Mutating a minibinder against a Thermosipho diguanylate cyclase

The target is a putative diguanylate cyclase from Thermosipho, possibly just one domain of it.

Target sequence: MEYLLNLFNGNWVDEITRLPNKDFFENIYPLLKKSNTTFYLIYLDLKFESEEQSEINFVIARIASIIKHSVRIPKDFICRSSEKGFVIILHGVNEIIAKQISSRIKESLDYLLLNYGNKNIKIETDIKIEALGGAPSE

Starting binder, the first template: MSVSEIVDEIVREADDYDVYAGIYKDGKLVYILLYYPKYDAFNVLKIDENGIASMQVVPLEDIEEVLN

Modelled complex:
């Protein structure tokens, strides 16, 4: 066998959450788009008041944990796609199930109140769903 | 590397946390593996010669058969 293994630790793994990072997601996105089966992508964009990196890291780590418990790992997986954003990749579900999963996550985050030092942090989420695959490219 | 050596290295690297890896053949990415030791299972993204992706969950005891 002439396989070469590349462990993605470092270059494609987010150090705060240990999730696949933006570069990982950008590399797999065109592959999912070309798939014969449909993937549903749930995009989460978080909004919260902070300009301190340590506070951002705390919030992101807590949100990542909540998302991990809200999806069907190992069938589903999560990437940290931006500083305050995540994408969840779903396979083997239809649009109804994808919307149910996204609604569950939004509800969990809308009722979340985090404490960092003497500060309460309220999270607002913007959620979008995209279907990829199942259609011919070009 | 052989499939057995690849699997052994991923499992060794994981210890108690998730490991993500790409498997290349002739300079082309042919698999993306997401290994979750908590579940003793992989999510496997296979890329065929035409660049068409498929995904499946594979238990650790079956992964060598799937990759061969």
């Amino acid at each position: 066998m002439e396989y070469l293994l590349n462990l993605f630790n470092g270059n494609w793994v987010d150090e705060i959450t240990r999730l696949p990072n933006k570069d990982f997601f950008e590399n797999i996105y065109p592959l999912l788009k070309k798939s014969n089966t449909t993937f549903y992508l749930i995009y989460l964009d978080l909004k919260f008041e902070s300009e301190e990196q340590s506070e951002i890291n705390f919030v992101i780590a807590r949100i990542a944990s909540i998302i991990k418990h809200s999806v069907r790992i190992p069938k589903d997986f999560i990437c940290r796609s931006s500083e305050k954003g995540f994408v969840i990749i779903l396979h083997g579900v239809n649009e109804i199930i994808a919307k149910q999963i996204s609604s569950r996550i939004k509800e969990s985050l809308d009722y979340l109140l985090l404490n960092y030092g003497n500060k309460n942090i309220k999270i607002e989420t913007d959620i979008k769903i995209e279907a990829l695959g199942g259609a011919p490219s070009e | 590397m052989s499939v057995s050596e690849i699997v052994d290295e991923i499992v060794r690297e994981a210890d108690d946390y998730d490991v993500y890896a790409g498997i290349y053949k002739d300079g082309k990415l042919v698999y993306i593996l997401l290994y979750y030791p908590k579940y003793d299972a992989f999510n496997v993204l296979k890329i065929d010669e035409n660049g068409i992706a498929s995904m499946q969950v594979v238990p650790l005891e079956d992964i060598e058969e799937v990759l061969n």

All structures and outcomes here are computed, and none has been checked by experiment.

Problem. What happens with L34S/A53G, in the binder's second and fourth strands?

Solution. The mutant ranks far lower, and no reliable binding arrangement emerges. Leu34 packed against target Phe77, while Ala53 touched target Leu31 and hydrogen-bonded through its backbone to Ser35. Both mutations remove nonpolar surface, and either could be responsible.

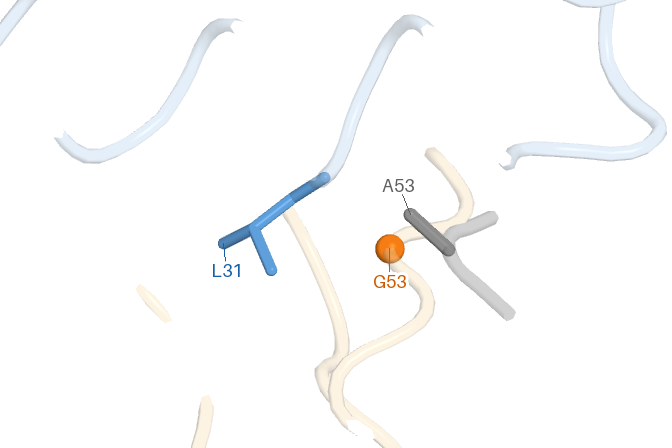
A53G beside target Leu31, with the old side chain gray, the new one orange and target residues blue. Only one of the repeated predictions is pictured each time, with dashes for its possible hydrogen bonds; only those that persist from model to model count as bonds in the text.

Problem. How does I6V/Y20F, in the first helix and first strand, fare?

Solution. It underperforms badly in silico. Val6 keeps target Leu5 but misses Tyr3. Phe20 still packs on target Phe8, Val13 and Pro20, but loses Leu19 and, lacking a hydroxyl, the hydrogen bond to Arg18's backbone. These losses may add up.

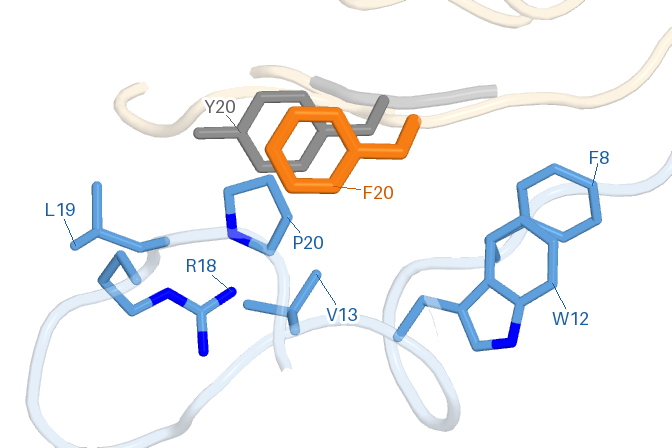
Y20F with target Phe8, Val13, Arg18, Leu19 and Pro20.

Problem. What about E13N/A21G, in the same helix and strand?

Solution. This mutant ranks lower. Asn13 retains target Leu7 but drops glutamate's hydrogen bond to Asn9. Gly21 only grazes Leu7, where alanine's methyl packed, and glycine may also loosen the strand.

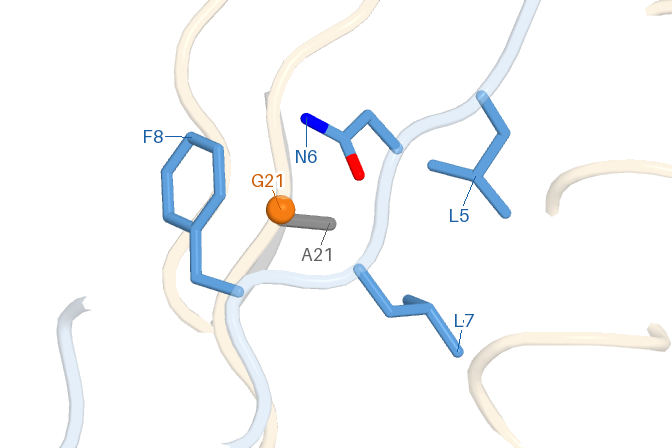
A21G beside target Leu5, Asn6, Leu7 and Phe8.

Problem. Does V3I, in the first helix, make a difference?

Solution. The ranking barely moves, so the template stays. Both side chains pack on target Tyr3, and the extra carbon finds no new partner.

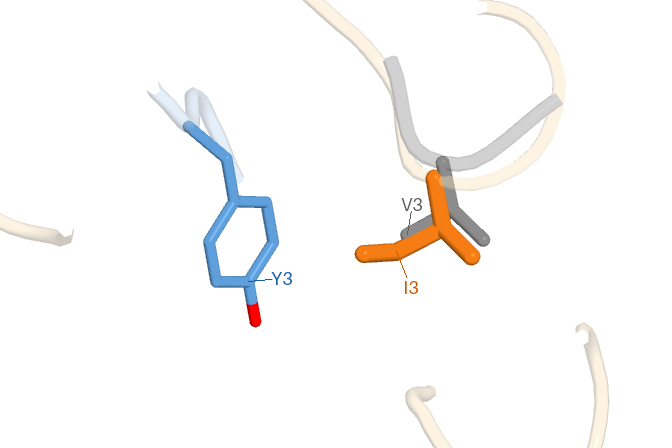
V3I beside target Tyr3.

Problem. How does V57R/L67Q, in the fourth strand and second helix, compare?

Solution. It is predicted to bind much more weakly, and the binder shifts position. Val57 rested on target Pro74 and Lys75, and Leu67 brushed Tyr3, but neither replacement holds a contact. Arginine's positive charge may sit poorly beside Lys75.

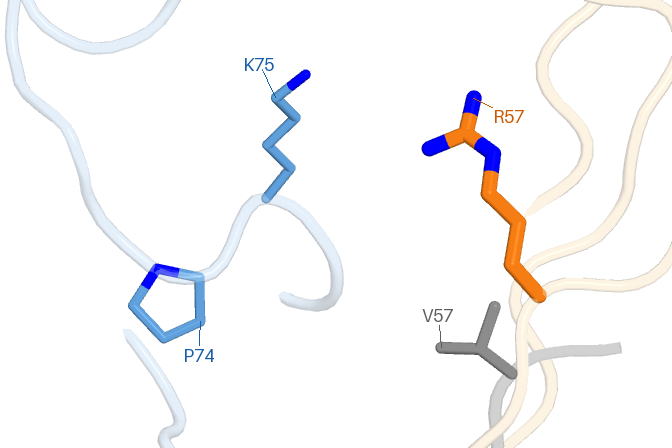
V57R near target Pro74 and Lys75.

Problem. What does I32F do in the second strand?

Solution. It ranks far lower. Ile32 touched target Phe24, whereas the ring also reaches Phe8, Trp12 and Ile28. Binder Ile23 meanwhile loses target Leu5. The added bulk may crowd the interface, so more contacts need not mean a better fit.

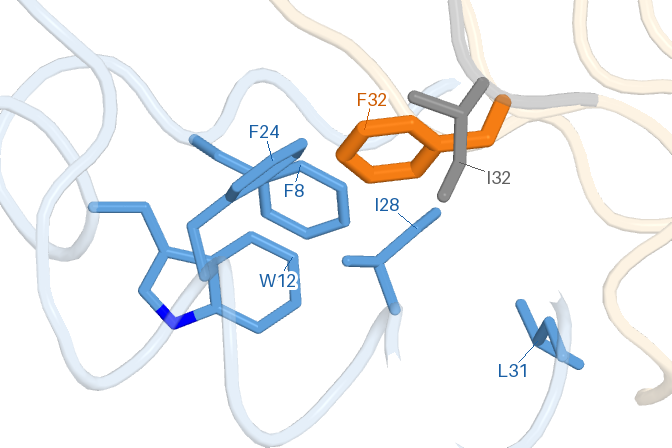
I32F among target Phe8, Trp12, Phe24 and Ile28.

Problem. What follows from V3Y/Y36R, in the first helix and second strand?

Solution. A large drop in rank follows. Position 3 still meets target Tyr3, and position 36 still meets Ile73 and Pro74, so these contacts explain little. Elsewhere, binder Tyr20 loses its hydrogen bond to target Arg18, which may contribute.

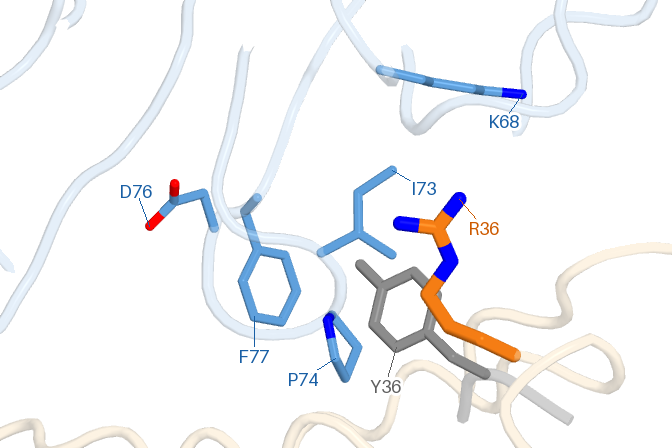
Y36R near target Lys68, Ile73, Pro74 and Phe77.

Problem. How does M1Q/Y39K, at the N-terminus and in the loop after the second strand, perform?

Solution. It outperforms the template in silico and replaces it. Gln1 keeps the backbone bond to target Tyr3 and trades methionine's packing on Leu5 for a hydrogen bond to that residue's backbone. Lys39 packs on target Ile73 and Pro74 as tyrosine did, presumably through its carbon chain. Binder Leu45 also gains target Phe77. Neither mutation can be credited alone.

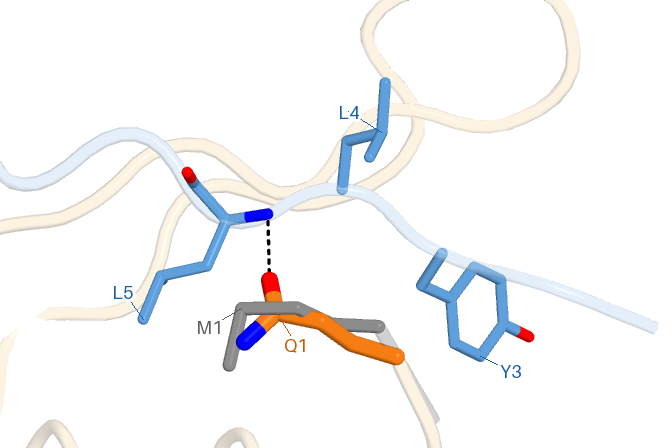
M1Q beside target Tyr3, Leu4 and Leu5.

Problem. What is the effect of Y20H/I52N, in the first strand and the loop before the fourth?

Solution. The mutant is predicted to bind more weakly. His20 preserves tyrosine's packing but not its hydrogen bond to target Arg18. Polar Asn52 gives up isoleucine's contacts with target Leu31, Leu32 and Phe39. Either loss could matter.

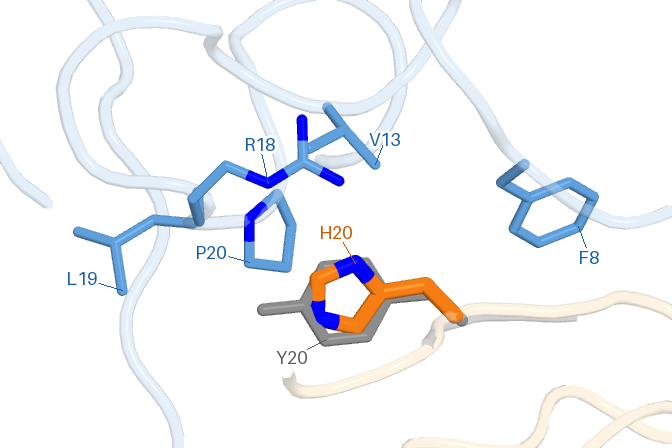
Y20H with target Phe8, Val13, Arg18, Leu19 and Pro20.

Problem. Where does E9D/Y17F, in the first helix and the following loop, rank?

Solution. It ranks about level with the template, which stays. Asp9 touches target Leu5 as glutamate did. Phe17 loses tyrosine's packing on target Arg18, perhaps offset by a new salt bridge between binder Asp18 and target Lys68.

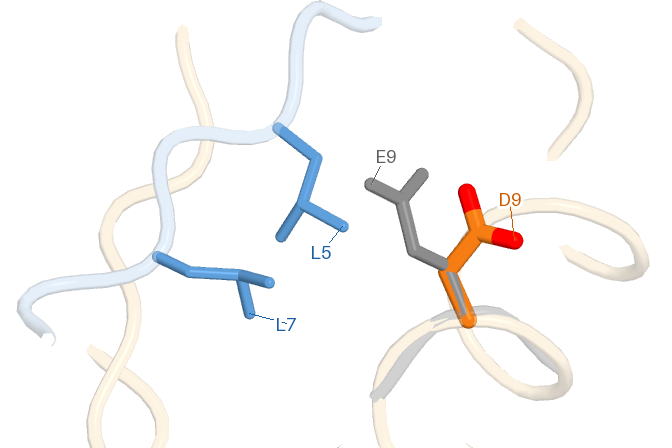
E9D near target Leu5 and Leu7.

Problem. What does A21I do in the first strand?

Solution. It is predicted to bind more tightly and becomes the template. Like alanine, Ile21 packs on target Leu7, but its branched side chain suits a strand and may fill the space better. The backbone pairing shifts: binder Gly22 now bonds to target Phe8 instead of Asn6, and binder Tyr24 to Asn6 instead of Leu4. Binder Tyr20 gains target Trp12 and Phe24, while Gln1 loses its hydrogen bonds.

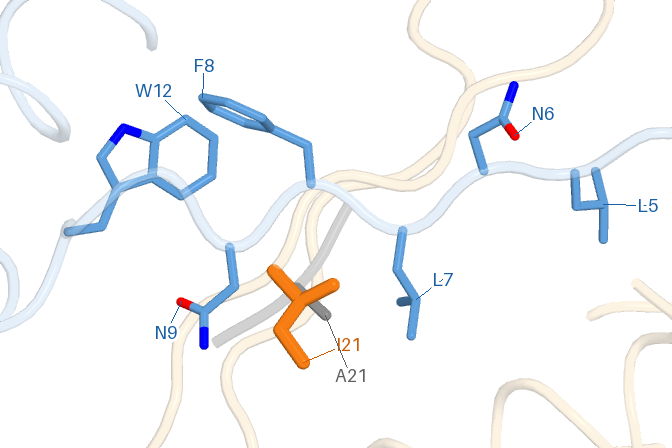
A21I beside target Leu5, Leu7, Phe8 and Trp12.

Problem. How does the second strand respond to L34R?

Solution. The mutant ranks far lower, with no dependable model of the complex. Leu34 lay against target Phe24 and Phe77, where burying a charge is probably costly. Together with the earlier serine mutant, this suggests a need for a nonpolar side chain.

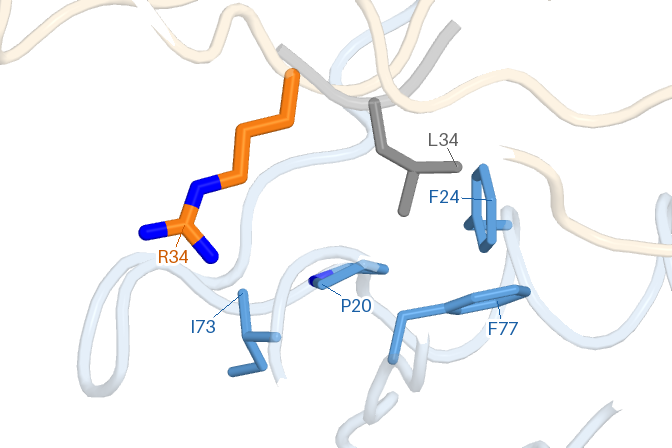
L34R, overlaid on the template's pose, with target Pro20, Phe24, Ile73 and Phe77.

Problem. What comes of I6A/G22F, in the first helix and first strand?

Solution. It underperforms by a wide margin in silico. Ala6 still touches target Leu5. Phe22 packs on target Trp12 and Phe24 but loses glycine's backbone bond to Phe8, and binder Tyr20 loses those same Trp12 and Phe24 contacts. The new ring seems to displace its neighbour.

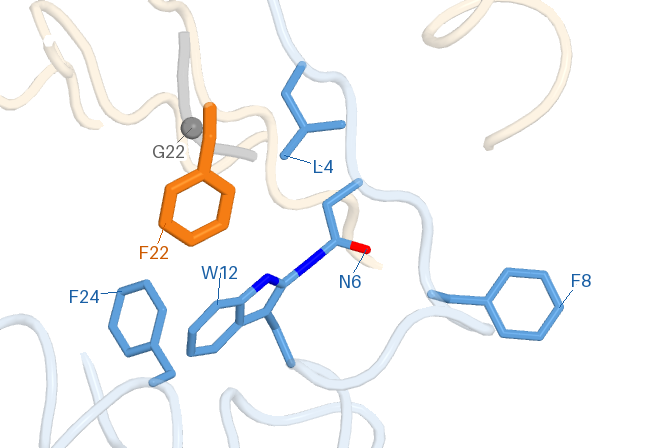
G22F among target Asn6, Phe8, Trp12 and Phe24.

Problem. How does Y20L/Y24R, both in the first strand, compare?

Solution. Predicted binding is much weaker. Leu20 keeps most of the packing and gains a backbone bond to target Phe8, but loses Leu19 and the hydrogen bond to Arg18. Arg24 abandons tyrosine's packing on Phe8 and pairs with target Leu4 instead of Asn6. The tyrosines may help hold the strand in register.

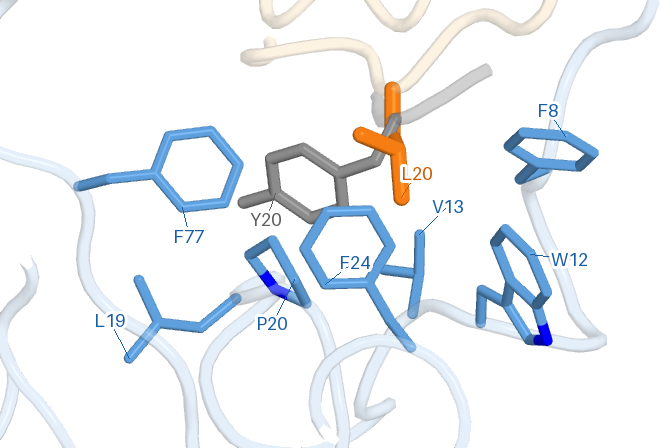
Y20L with target Phe8, Trp12, Val13, Pro20 and Phe24.

Problem. Does N68D, at the binder's C-terminus, matter?

Solution. The rank is essentially unchanged, and the template stays. Neither residue makes lasting contact with the target, so the new charge probably faces solvent.

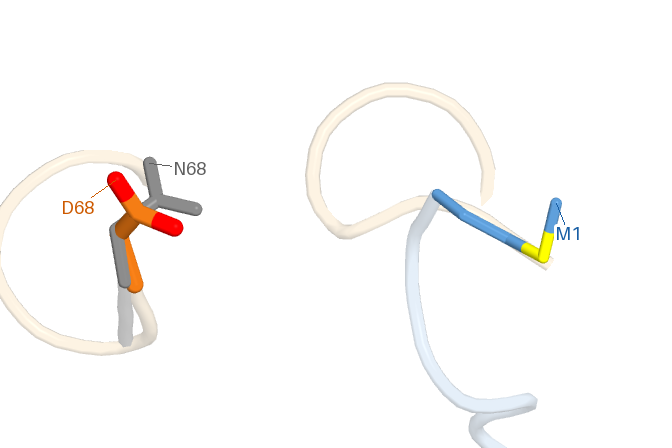
N68D with target Met1.

Problem. What happens with the loop mutations D18L/E49L?

Solution. The mutant ranks far lower. Asp18 only skimmed target Val13 and Arg18, whereas Leu18 packs on Pro20. Leu49 grazes target Lys34, where glutamate had no stable contact. Binder Gly22 reverts to pairing with target Asn6. That shift, or losing negative charge near basic residues, may explain the drop.

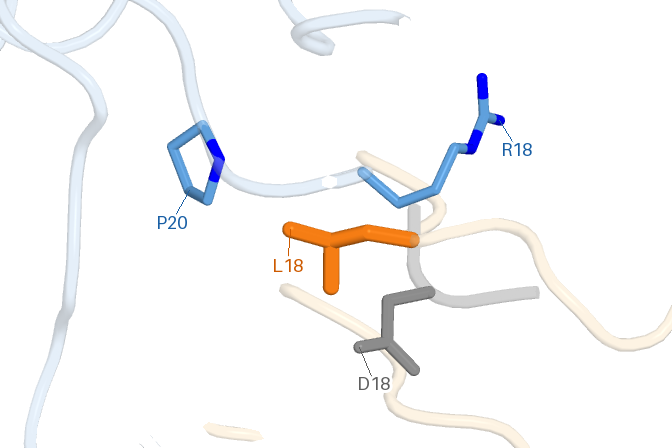
D18L near target Arg18 and Pro20.

The best design carries M1Q/Y39K/A21I and ranks far higher than the start, with a confidently predicted interface.

Final sequence: QSVSEIVDEIVREADDYDVYIGIYKDGKLVYILLYYPKKDAFNVLKIDENGIASMQVVPLEDIEEVLN

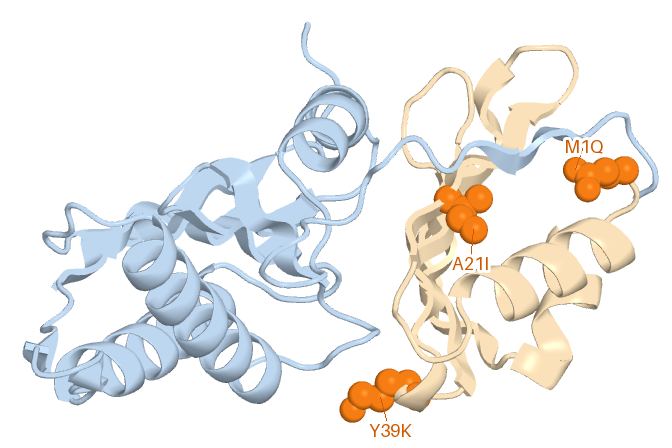
The final complex, with the target pale blue, the binder pale orange and side chains that differ from the start as orange spheres.

The predictions favor a binder strand paired with the target's N-terminal strand. On the binder, that means isoleucine at 21 against target Leu7, with Gly22 and Tyr24 bonding through their backbones to target Phe8 and Asn6. Tyrosine appears best at 20, packing among target Trp12, Val13, Leu19, Pro20 and Phe24 while hydrogen-bonding to Arg18's backbone, although its replacements always came with another mutation.

The remaining modelled interface is largely nonpolar. Binder Ile32 and Leu34 cover target Phe24, Leu34 and Met55 meet Phe77, and Ile47 meets Leu31. Binder Tyr36, Lys39 and Val57 surround target Pro74, whose backbone accepts a hydrogen bond from binder Asn43.

The clearest things to avoid are an aromatic ring at 32 and a positive charge at 34. Paired mutations also argue, less firmly, against bulk at 22, arginine at 24, 36 or 57, and leucine in place of the acidic residues at 18 and 49. Conservative changes at 3, 9, 17 and 68 appear tolerated.